User: A tryptophan on a helix, with arginines close by, marks this site on a PARP-type domain-containing protein from a Gammaproteobacteria bacterium.

Target: MDHAAATLAIRWRLRQRILPHGELWRRLGEYTGGGSCGGCGERITSAQASYDVDFTPGVIPQSIRFHRECFEIWQCECQSALPS

Starting antibody Fv: VH: DVQLQESGPSLVKPSQTLSLTCSVTGDSITYNLRSWIRKFPGNRLEYMGYVQGEIYTVYNPSLKSRISITRDTSKNQYYLDLNSVTTEDTATYYCANDLFDYWGQGTLVTVSA VL: DIVLTQSPATLSVTPGNSVSLSCRASQSVEFFLHWYQQKSHESPRLLIKFAAFSASGIPSRFSGSGSGTDFTLSINSVETEDFGMYFCQQAYGKFDTFGGGTKLEIK

Modelled complex:
């Protein structure tokens, strides 16, 4: 995957509120492959690690699946949005 | 393989509701934006709107309250309803994912008396 | 609304020559601009995302540049399968808009 393109996709999703700016999250599991990445929007191949991450624990929980690398990019982008 | 396919009527009478289904295989619709786009005669593309989650939608202001985009994750399908159509709504309708790297094949809908 | 103006409306080219297609936005869209190709009787095909990044499987003769309000799609050494419509799309505003398109045709 192209890290620069993934960063722009994640920034776009944060700006559009498709991805949360949350500090409240938990990782539900770690897998290989499976579906589309909620960060970059690209397929997660069977050779790629993925995380399921829960952002809204409650009656109807919602989770986002990421490439491992895209989850790390999301974390970094959320931190850079804090006051320096 | 990700595939999207539009289905629905090809002919709709003025004042009726145009209803289309996008069936998705090879990907879950749960977390991505699911969009509808249409192409008018003369090659003009119009973004119609999207749905995310159960109730979060963004619609083109030109379509205002005429449009509804909904989904059913158990069927892995999402839907377009366009109310009160006129002949100006004649177009090829496409469904697409949130980065528009996968599009359906398109379905021509003609609005005619 | 963010208006995207594509120019020229029609571009005639002999295969083998290179061309540039313009997309101008009525206000800054930063890097949130995408380019599509649509051939007759086909669905649009994403070529370039985020102004400059090639989509998967796109030939290297396609490239994009620009930011803010002025964007360019370049096609080096046009091939016969490249003829068709080209559209830009912005994803910066509250809702996306498309340019009016450029028709690339054989000279």
């Amino acid at each position: 995957m192209d890290h620069a393109a993934a960063t722009l996709a994640i920034r776009w999703r944060l700006r559009q509120r498709i991805l949360p700016h949350g500090e409240l999250w938990r990782r539900l599991g770690e897998y290989t492959g499976g579906g589309s990445c909620g960060g970059c929007g690209e397929r997660i191949t069977s050779a790629q690690a993925s995380y399921d991450v829960d952002f809204t624990p409650g009656v109807i929980p919602q989770s986002i699946r990421f490439h491992r690398e895209c989850f790390e990019i999301w974390q970094c982008e959320c931190q850079s949005a804090l006051p320096s | 393989d990700v595939q999207l396919q539009e289905s629905g009527p090809s002919l709709v009478k003025p004042s009726q509701t145009l209803s289309l289904t996008c069936s998705v295989t090879g990907d879950s619709i749960t977390y991505n934006l699911r969009s509808w786009i249409r192409k008018f005669p003369g090659n003009r593309l119009e973004y119609m709107g999207y749905v995310q989650g159960e109730i979060y939608t963004v619609y083109n202001p030109s379509l205002k309250s005429r449009i509804s985009i909904t989904r059913d994750t158990s069927k892995n399908q999402y839907y377009l309803d366009l109310n009160s159509v006129t002949t100006e709504d004649t177009a090829t309708y496409y469904c697409a994912n949130d980065l528009f790297d996968y599009w359906g094949q398109g379905t021509l809908v003609t609005v005619s008396a | 609304d963010i208006v995207l103006t594509q120019s020229p409306a029609t571009l005639s080219v002999t295969p083998g020559n290179s061309v540039s297609l313009s997309c101008r936005a009525s206000q800054s869209v930063e890097f949130f601009l995408h380019w599509y190709q649509q051939k007759s009787h086909e669905s649009p095909r994403l070529l370039i995302k985020f102004a400059a990044f090639s989509a998967s499987g796109i030939p290297s003769r396609f490239s994009g540049s620009g930011s803010g309000t002025d964007f360019t799609l370049s096609i080096n050494s046009v091939e016969t399968e490249d003829f068709g419509m080209y559209f830009c799309q912005q994803a910066y505003g509250k809702f996306d808009t498309f340019g009016g398109g450029t028709k690339l045709e054989i000279k």

How do they meet?

Model: Every structure and outcome here is a prediction, with no measurement behind it. Numbering runs sequentially along each chain. Heavy-chain L33 and light-chain F32 and A91 surround target W12. Heavy-chain D98 pairs with target R13, and light-chain K49 with target E42.

User: Light-chain L33 makes no lasting target contact. Is the L33F mutant predicted to bind weaker or stronger?

Model: Stronger, most likely, and it becomes the reference. The phenylalanine makes no lasting contact either, so contacts don't explain the gain.

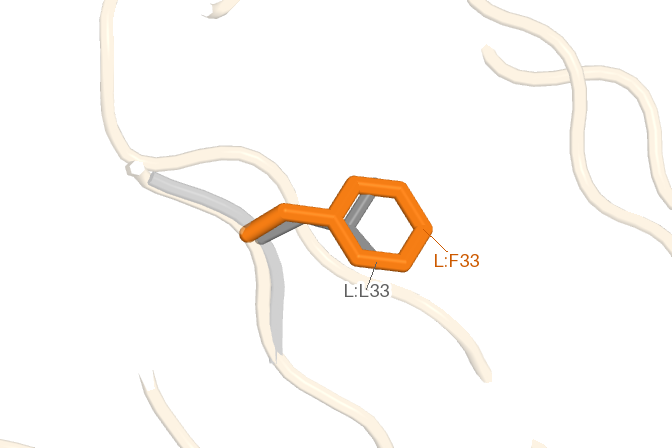
Light-chain L33F, old side chain gray and new orange, with no target residue (blue in other close-ups) near enough to draw. Dashes in these pictures mark polar contacts in a single prediction; only those that persist from model to model count as bonds in the text.

User: Heavy-chain D27 bonds with target S36 and R43, D98 pairs with target R13, and L99 grazes the site. Would heavy-chain D27S, D98K and L99I together mature affinity?

Model: No, predicted affinity erodes sharply, and the reference stays. No reliable pose emerges, though lysine beside target R13 plausibly turns attraction into repulsion.

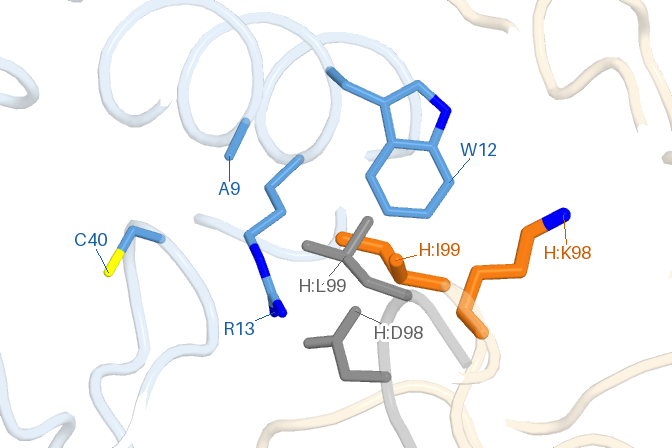
Heavy-chain L99I and D98K with target A9, W12, R13 and C40.

User: Heavy-chain L33 rests on target W12 and I18, while light-chain D96 has no steady partner. What is the impact of heavy-chain L33Q with light-chain D96Q?

Model: Positive, most likely, and both carry forward. Heavy-chain Q33 hydrogen-bonds to target Q16 while keeping I18, and heavy-chain Q52 gains bonds to the target's Q16 and R17 backbone. Light-chain Q96 brushes target W12. An amide seems to suit this polar edge, but neither substitution is tested alone.

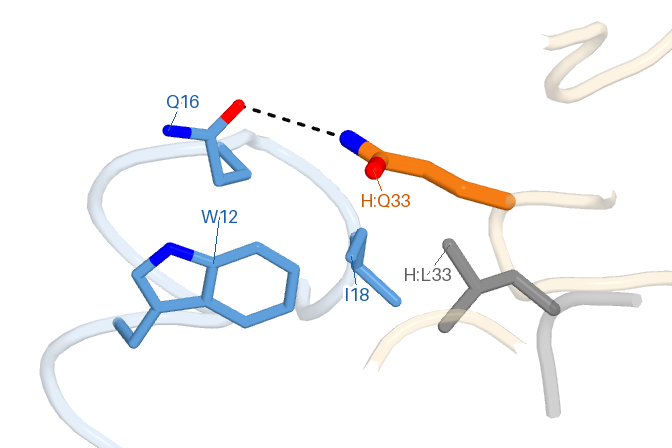
Heavy-chain L33Q with target W12, Q16 and I18.

User: Heavy-chain D98 touches target W12, R13 and I18; the backbones of light-chain A91 and Y92 bond to target W12 and R15. Is modelled binding weaker or stronger with heavy-chain D98A plus light-chain A91S and Y92F?

Model: Weaker, most likely, so none is kept. Serine adds a hydrogen bond to target W12, but the R13 salt bridge and bonds to R15 and Q16 disappear, probably outweighing it.

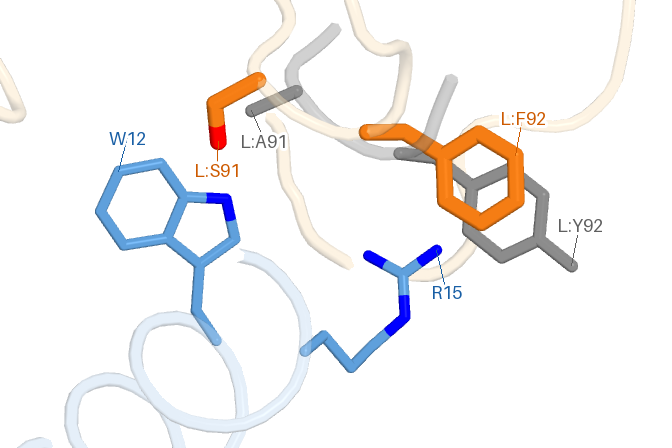
Light-chain A91S and Y92F with target W12 and R15.

User: Light-chain F53 lies against target D2, A4, A5 and L8. Is F53W affinity-maturing?

Model: No, it erodes predicted affinity, and phenylalanine stays. Tryptophan touches the same residues, so the cause is unclear; its larger ring may fit less comfortably.

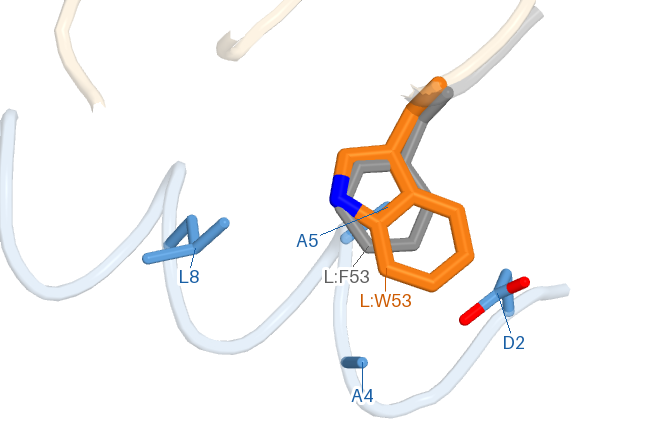
Light-chain F53W with target D2, A4, A5 and L8.

User: Heavy-chain L99 leans on target W12 and R13, and light-chain Y92 on target R15. How would you describe the impact of heavy-chain L99E with light-chain Y92F?

Model: Negative, most likely; the reference holds. Glutamate forms a salt bridge with target R13 and phenylalanine retains the R15 contacts, while heavy-chain D98 leaves target I18. These contacts don't readily explain the decline.

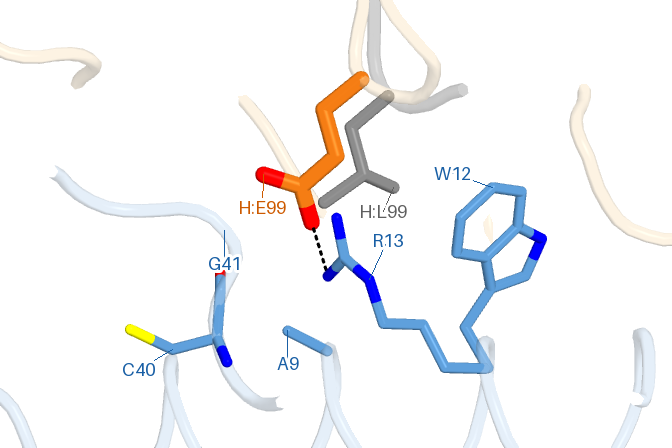
Heavy-chain L99E with target A9, W12, R13, C40 and G41.

User: Light-chain S56 just reaches target E42. Is S56H expected to bind weaker or stronger?

Model: Probably neither, so serine stays. Histidine finds no steady partner, suggesting that this peripheral position contributes little.

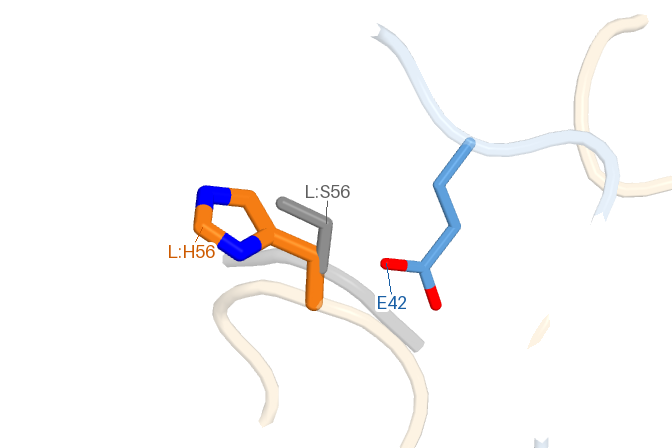
Light-chain S56H with target E42.

User: Heavy-chain Y50 skims target Q16, and light-chain A91 sits against target W12. Would heavy-chain Y50E with light-chain A91S mature affinity?

Model: No, modelled affinity falls, and both are dropped. Serine adds its bond to target W12, but glutamate finds no partner and heavy-chain Q52 loses its bond to the target's Q16 backbone. The tyrosine may support neighbouring side chains.

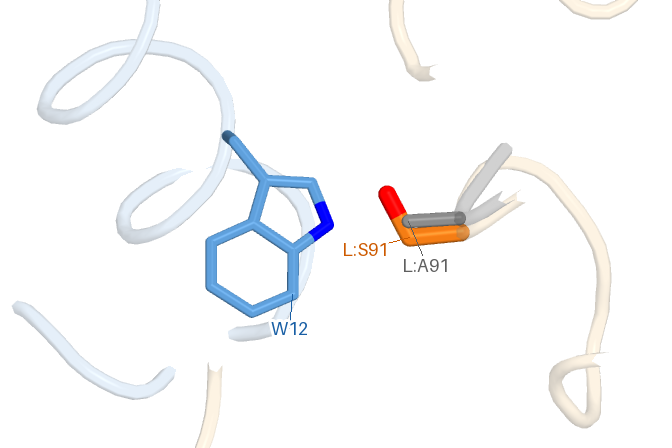
Light-chain A91S with target W12.

User: Heavy-chain Q33 engages target Q16 and I18, while light-chain S56 grazes target E42. What impact do heavy-chain Q33D and light-chain S56T have?

Model: Negative, most likely, leaving the reference unchanged. Aspartate only brushes target I18 and Q62, and threonine has no steady contact. The shorter acid cannot donate a hydrogen bond as glutamine does, which may explain losing target Q16.

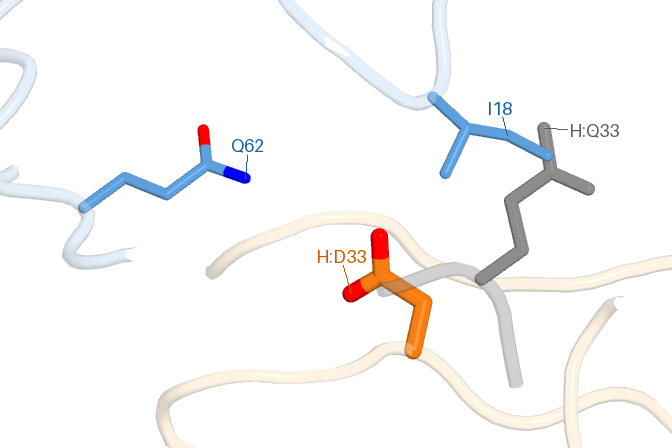
Heavy-chain Q33D, the old binder laid onto the new pose, with target I18 and Q62.

User: Heavy-chain N32 grazes target I18, heavy-chain L99 meets target W12 and R13, and light-chain A91 meets target W12. Is predicted binding weaker or stronger with heavy-chain N32G and L99E plus light-chain A91S?

Model: Stronger, most likely, making this the reference. Glutamate pairs with target R13, serine bonds to target W12, and heavy-chain Y31 gains a bond to the target's G38 backbone. Glycine may let the loop settle. The other two substitutions also appear in mutants predicted to be weaker, so context seems to matter, though glycine's share is not isolated.

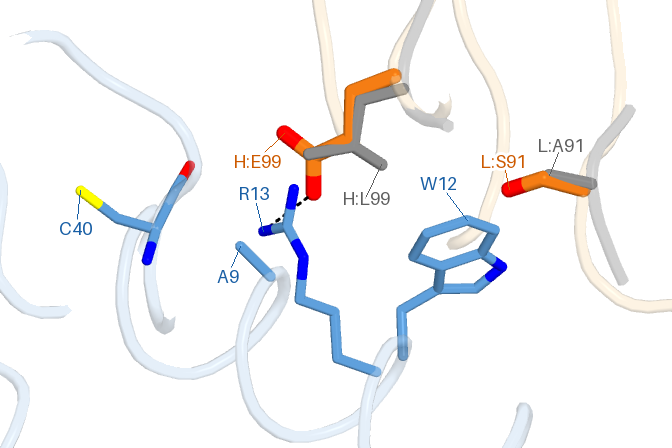
Heavy-chain L99E and light-chain A91S with target A9, W12, R13 and C40.

User: Heavy-chain D101 skims target G41, light-chain Y92 holds target R15, and light-chain F95 has no steady contact. Would heavy-chain D101S with light-chain Y92F and F95L mature affinity?

Model: No, predicted affinity stays about flat, and none is kept. Serine and leucine make no lasting contact. Phenylalanine preserves the contacts with target R15, suggesting the tyrosine hydroxyl is dispensable here.

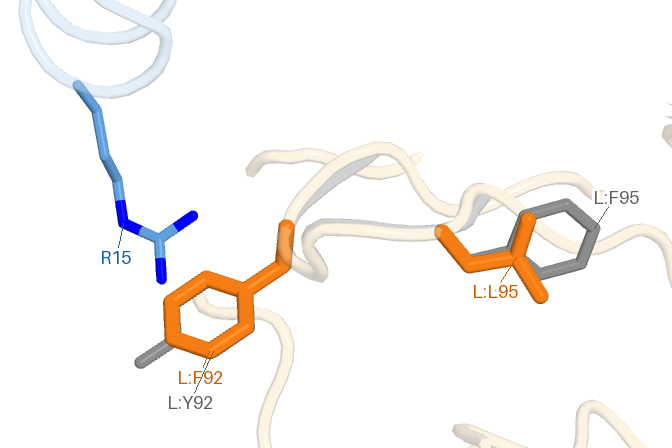
Light-chain Y92F and F95L with target R15.

User: Heavy-chain D27 now lacks a steady partner. Light-chain F50 covers target L8 and A9, and light-chain F53 covers target D2, A4, A5 and L8. What is the impact of heavy-chain D27E with light-chain F50W and F53P?

Model: Strongly negative, most likely; the reference stands. Glutamate stays unengaged and tryptophan reaches further, but proline retains only target A5. Losing that ring and constraining the backbone could both hurt, as could tryptophan's bulk.

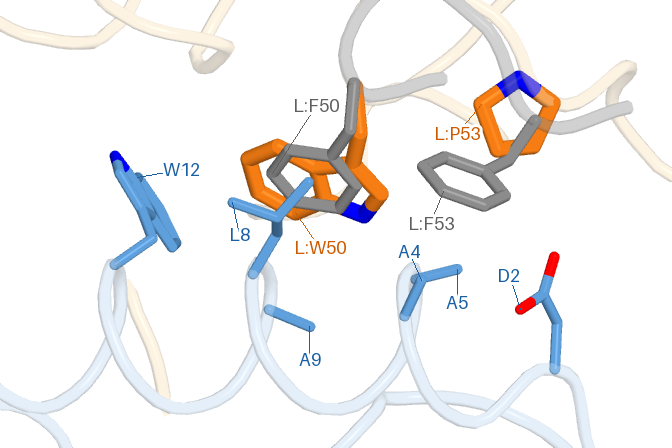
Light-chain F50W and F53P with target D2, A4, A5, L8, A9 and W12.

User: Heavy-chain D98 touches target W12 and pairs with R13. Is D98A alone predicted to bind weaker or stronger?

Model: Weaker, most likely, so aspartate stays. Alanine still touches target W12 but loses the salt bridge, for which heavy-chain E99 apparently cannot compensate.

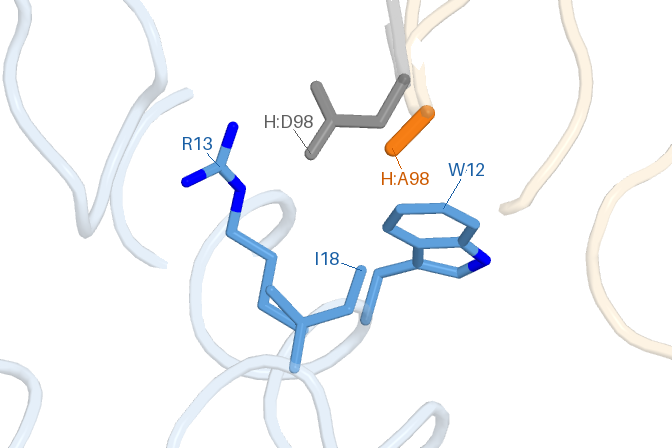
Heavy-chain D98A with target W12, R13 and I18.

User: Heavy-chain D98 pairs with target R13, light-chain F50 covers target L8 and A9, and light-chain S91 bonds to target W12. Would heavy-chain D98Y with light-chain F50L and S91Q mature affinity?

Model: No, computed affinity drops steeply, and all are discarded. There is no trustworthy pose to inspect, but larger side chains may crowd target W12 while R13 loses an acidic partner.

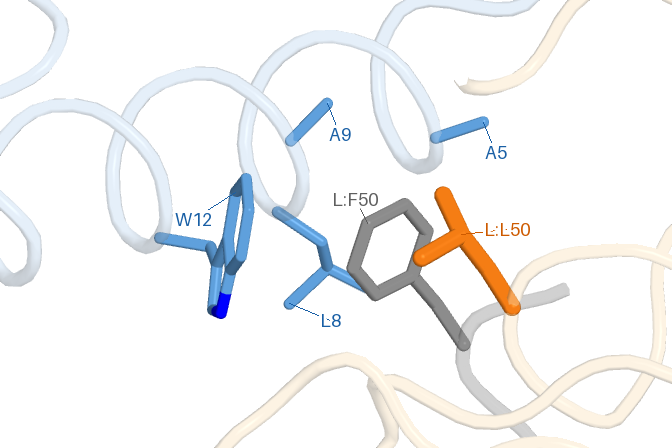
Light-chain F50L with target A5, L8, A9 and W12.

User: Heavy-chain Y31 contacts target I18, G38 and I64, while light-chain Q96 brushes target W12. How would you describe the impact of heavy-chain Y31M with light-chain Q96W?

Model: Negative, most likely; neither carries forward. Tryptophan settles against target W12, but heavy-chain Q33 loses that contact. Methionine reaches target I60 and I64 while giving up I18 and the G38 hydrogen bond, plausibly a poor exchange.

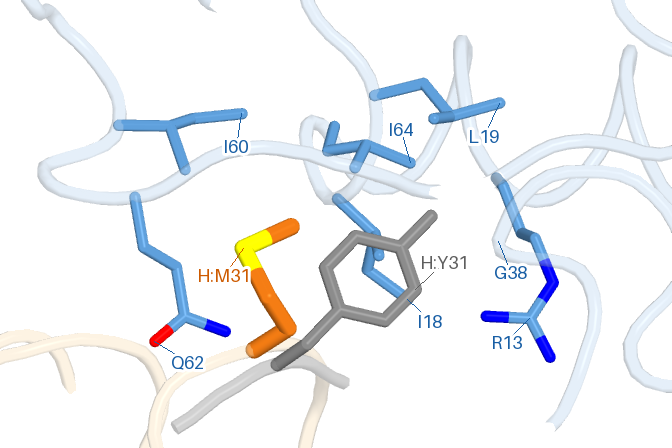
Heavy-chain Y31M with target residues including I18, G38, I60 and I64.

User: Heavy-chain Y31 and D98 hold those same contacts, and light-chain F31 rests on target L8. Is computed binding weaker or stronger with heavy-chain Y31N and D98A plus light-chain F31D?

Model: Weaker, most likely, so the reference remains. Light-chain D31 still touches target L8, but asparagine has no steady contact and alanine forfeits a salt bridge. Since heavy-chain D98A is unfavorable alone, the others' effects are uncertain.

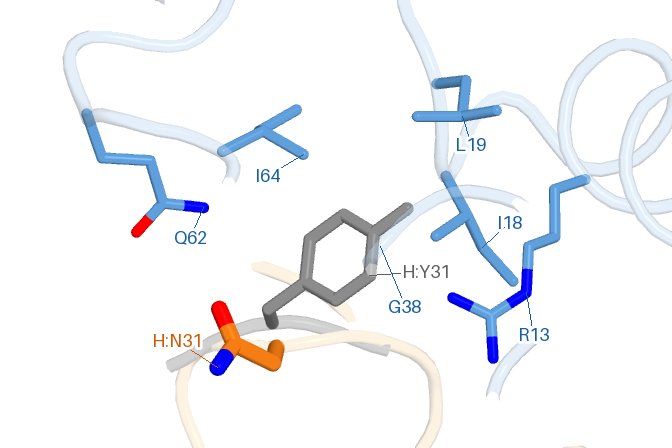
Heavy-chain Y31N with target residues including R13, I18, G38 and I64.

User: Which design comes out best?

Model: The one carrying heavy-chain N32G, L33Q and L99E with light-chain L33F, A91S and D96Q. It is predicted to bind far better than the start, with moderate confidence in its interface.

Final design: VH: DVQLQESGPSLVKPSQTLSLTCSVTGDSITYGQRSWIRKFPGNRLEYMGYVQGEIYTVYNPSLKSRISITRDTSKNQYYLDLNSVTTEDTATYYCANDEFDYWGQGTLVTVSA VL: DIVLTQSPATLSVTPGNSVSLSCRASQSVEFFFHWYQQKSHESPRLLIKFAAFSASGIPSRFSGSGSGTDFTLSINSVETEDFGMYFCQQSYGKFQTFGGGTKLEIK

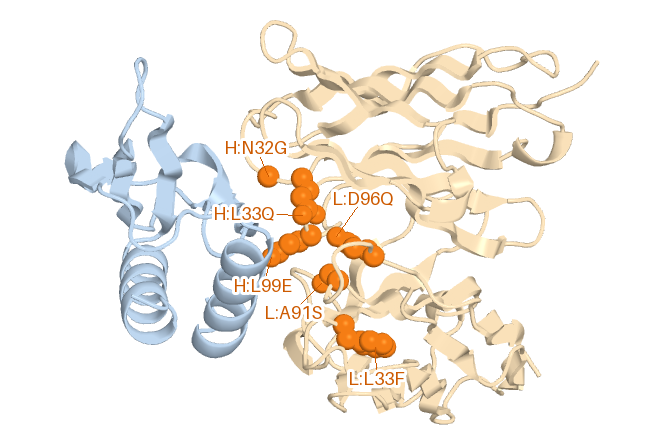
The final complex, target pale blue and binder pale orange, with substituted side chains as orange spheres.

User: What does this target want from a binder?

Model: The predictions favor enclosing target W12 and offering acid to R13, most clearly through heavy-chain D98. Heavy-chain E99 and the small hydrogen-bonding light-chain S91 are favored in combination with heavy-chain G32.

Light-chain phenylalanines at 50 and 53 suit the helix face around target L8, and a ring at light-chain 92 lies against target R15. Heavy-chain Q33 and Q52 supply amides around target Q16, while heavy-chain Y31 combines nonpolar packing with a hydrogen bond.

The predictions argue against removing the charge at heavy-chain 98 or enlarging light-chain 53. Less certainly, because they come from combined substitutions, they disfavor proline at light-chain 53, acids at heavy-chain 33 or 50, and replacing heavy-chain Y31.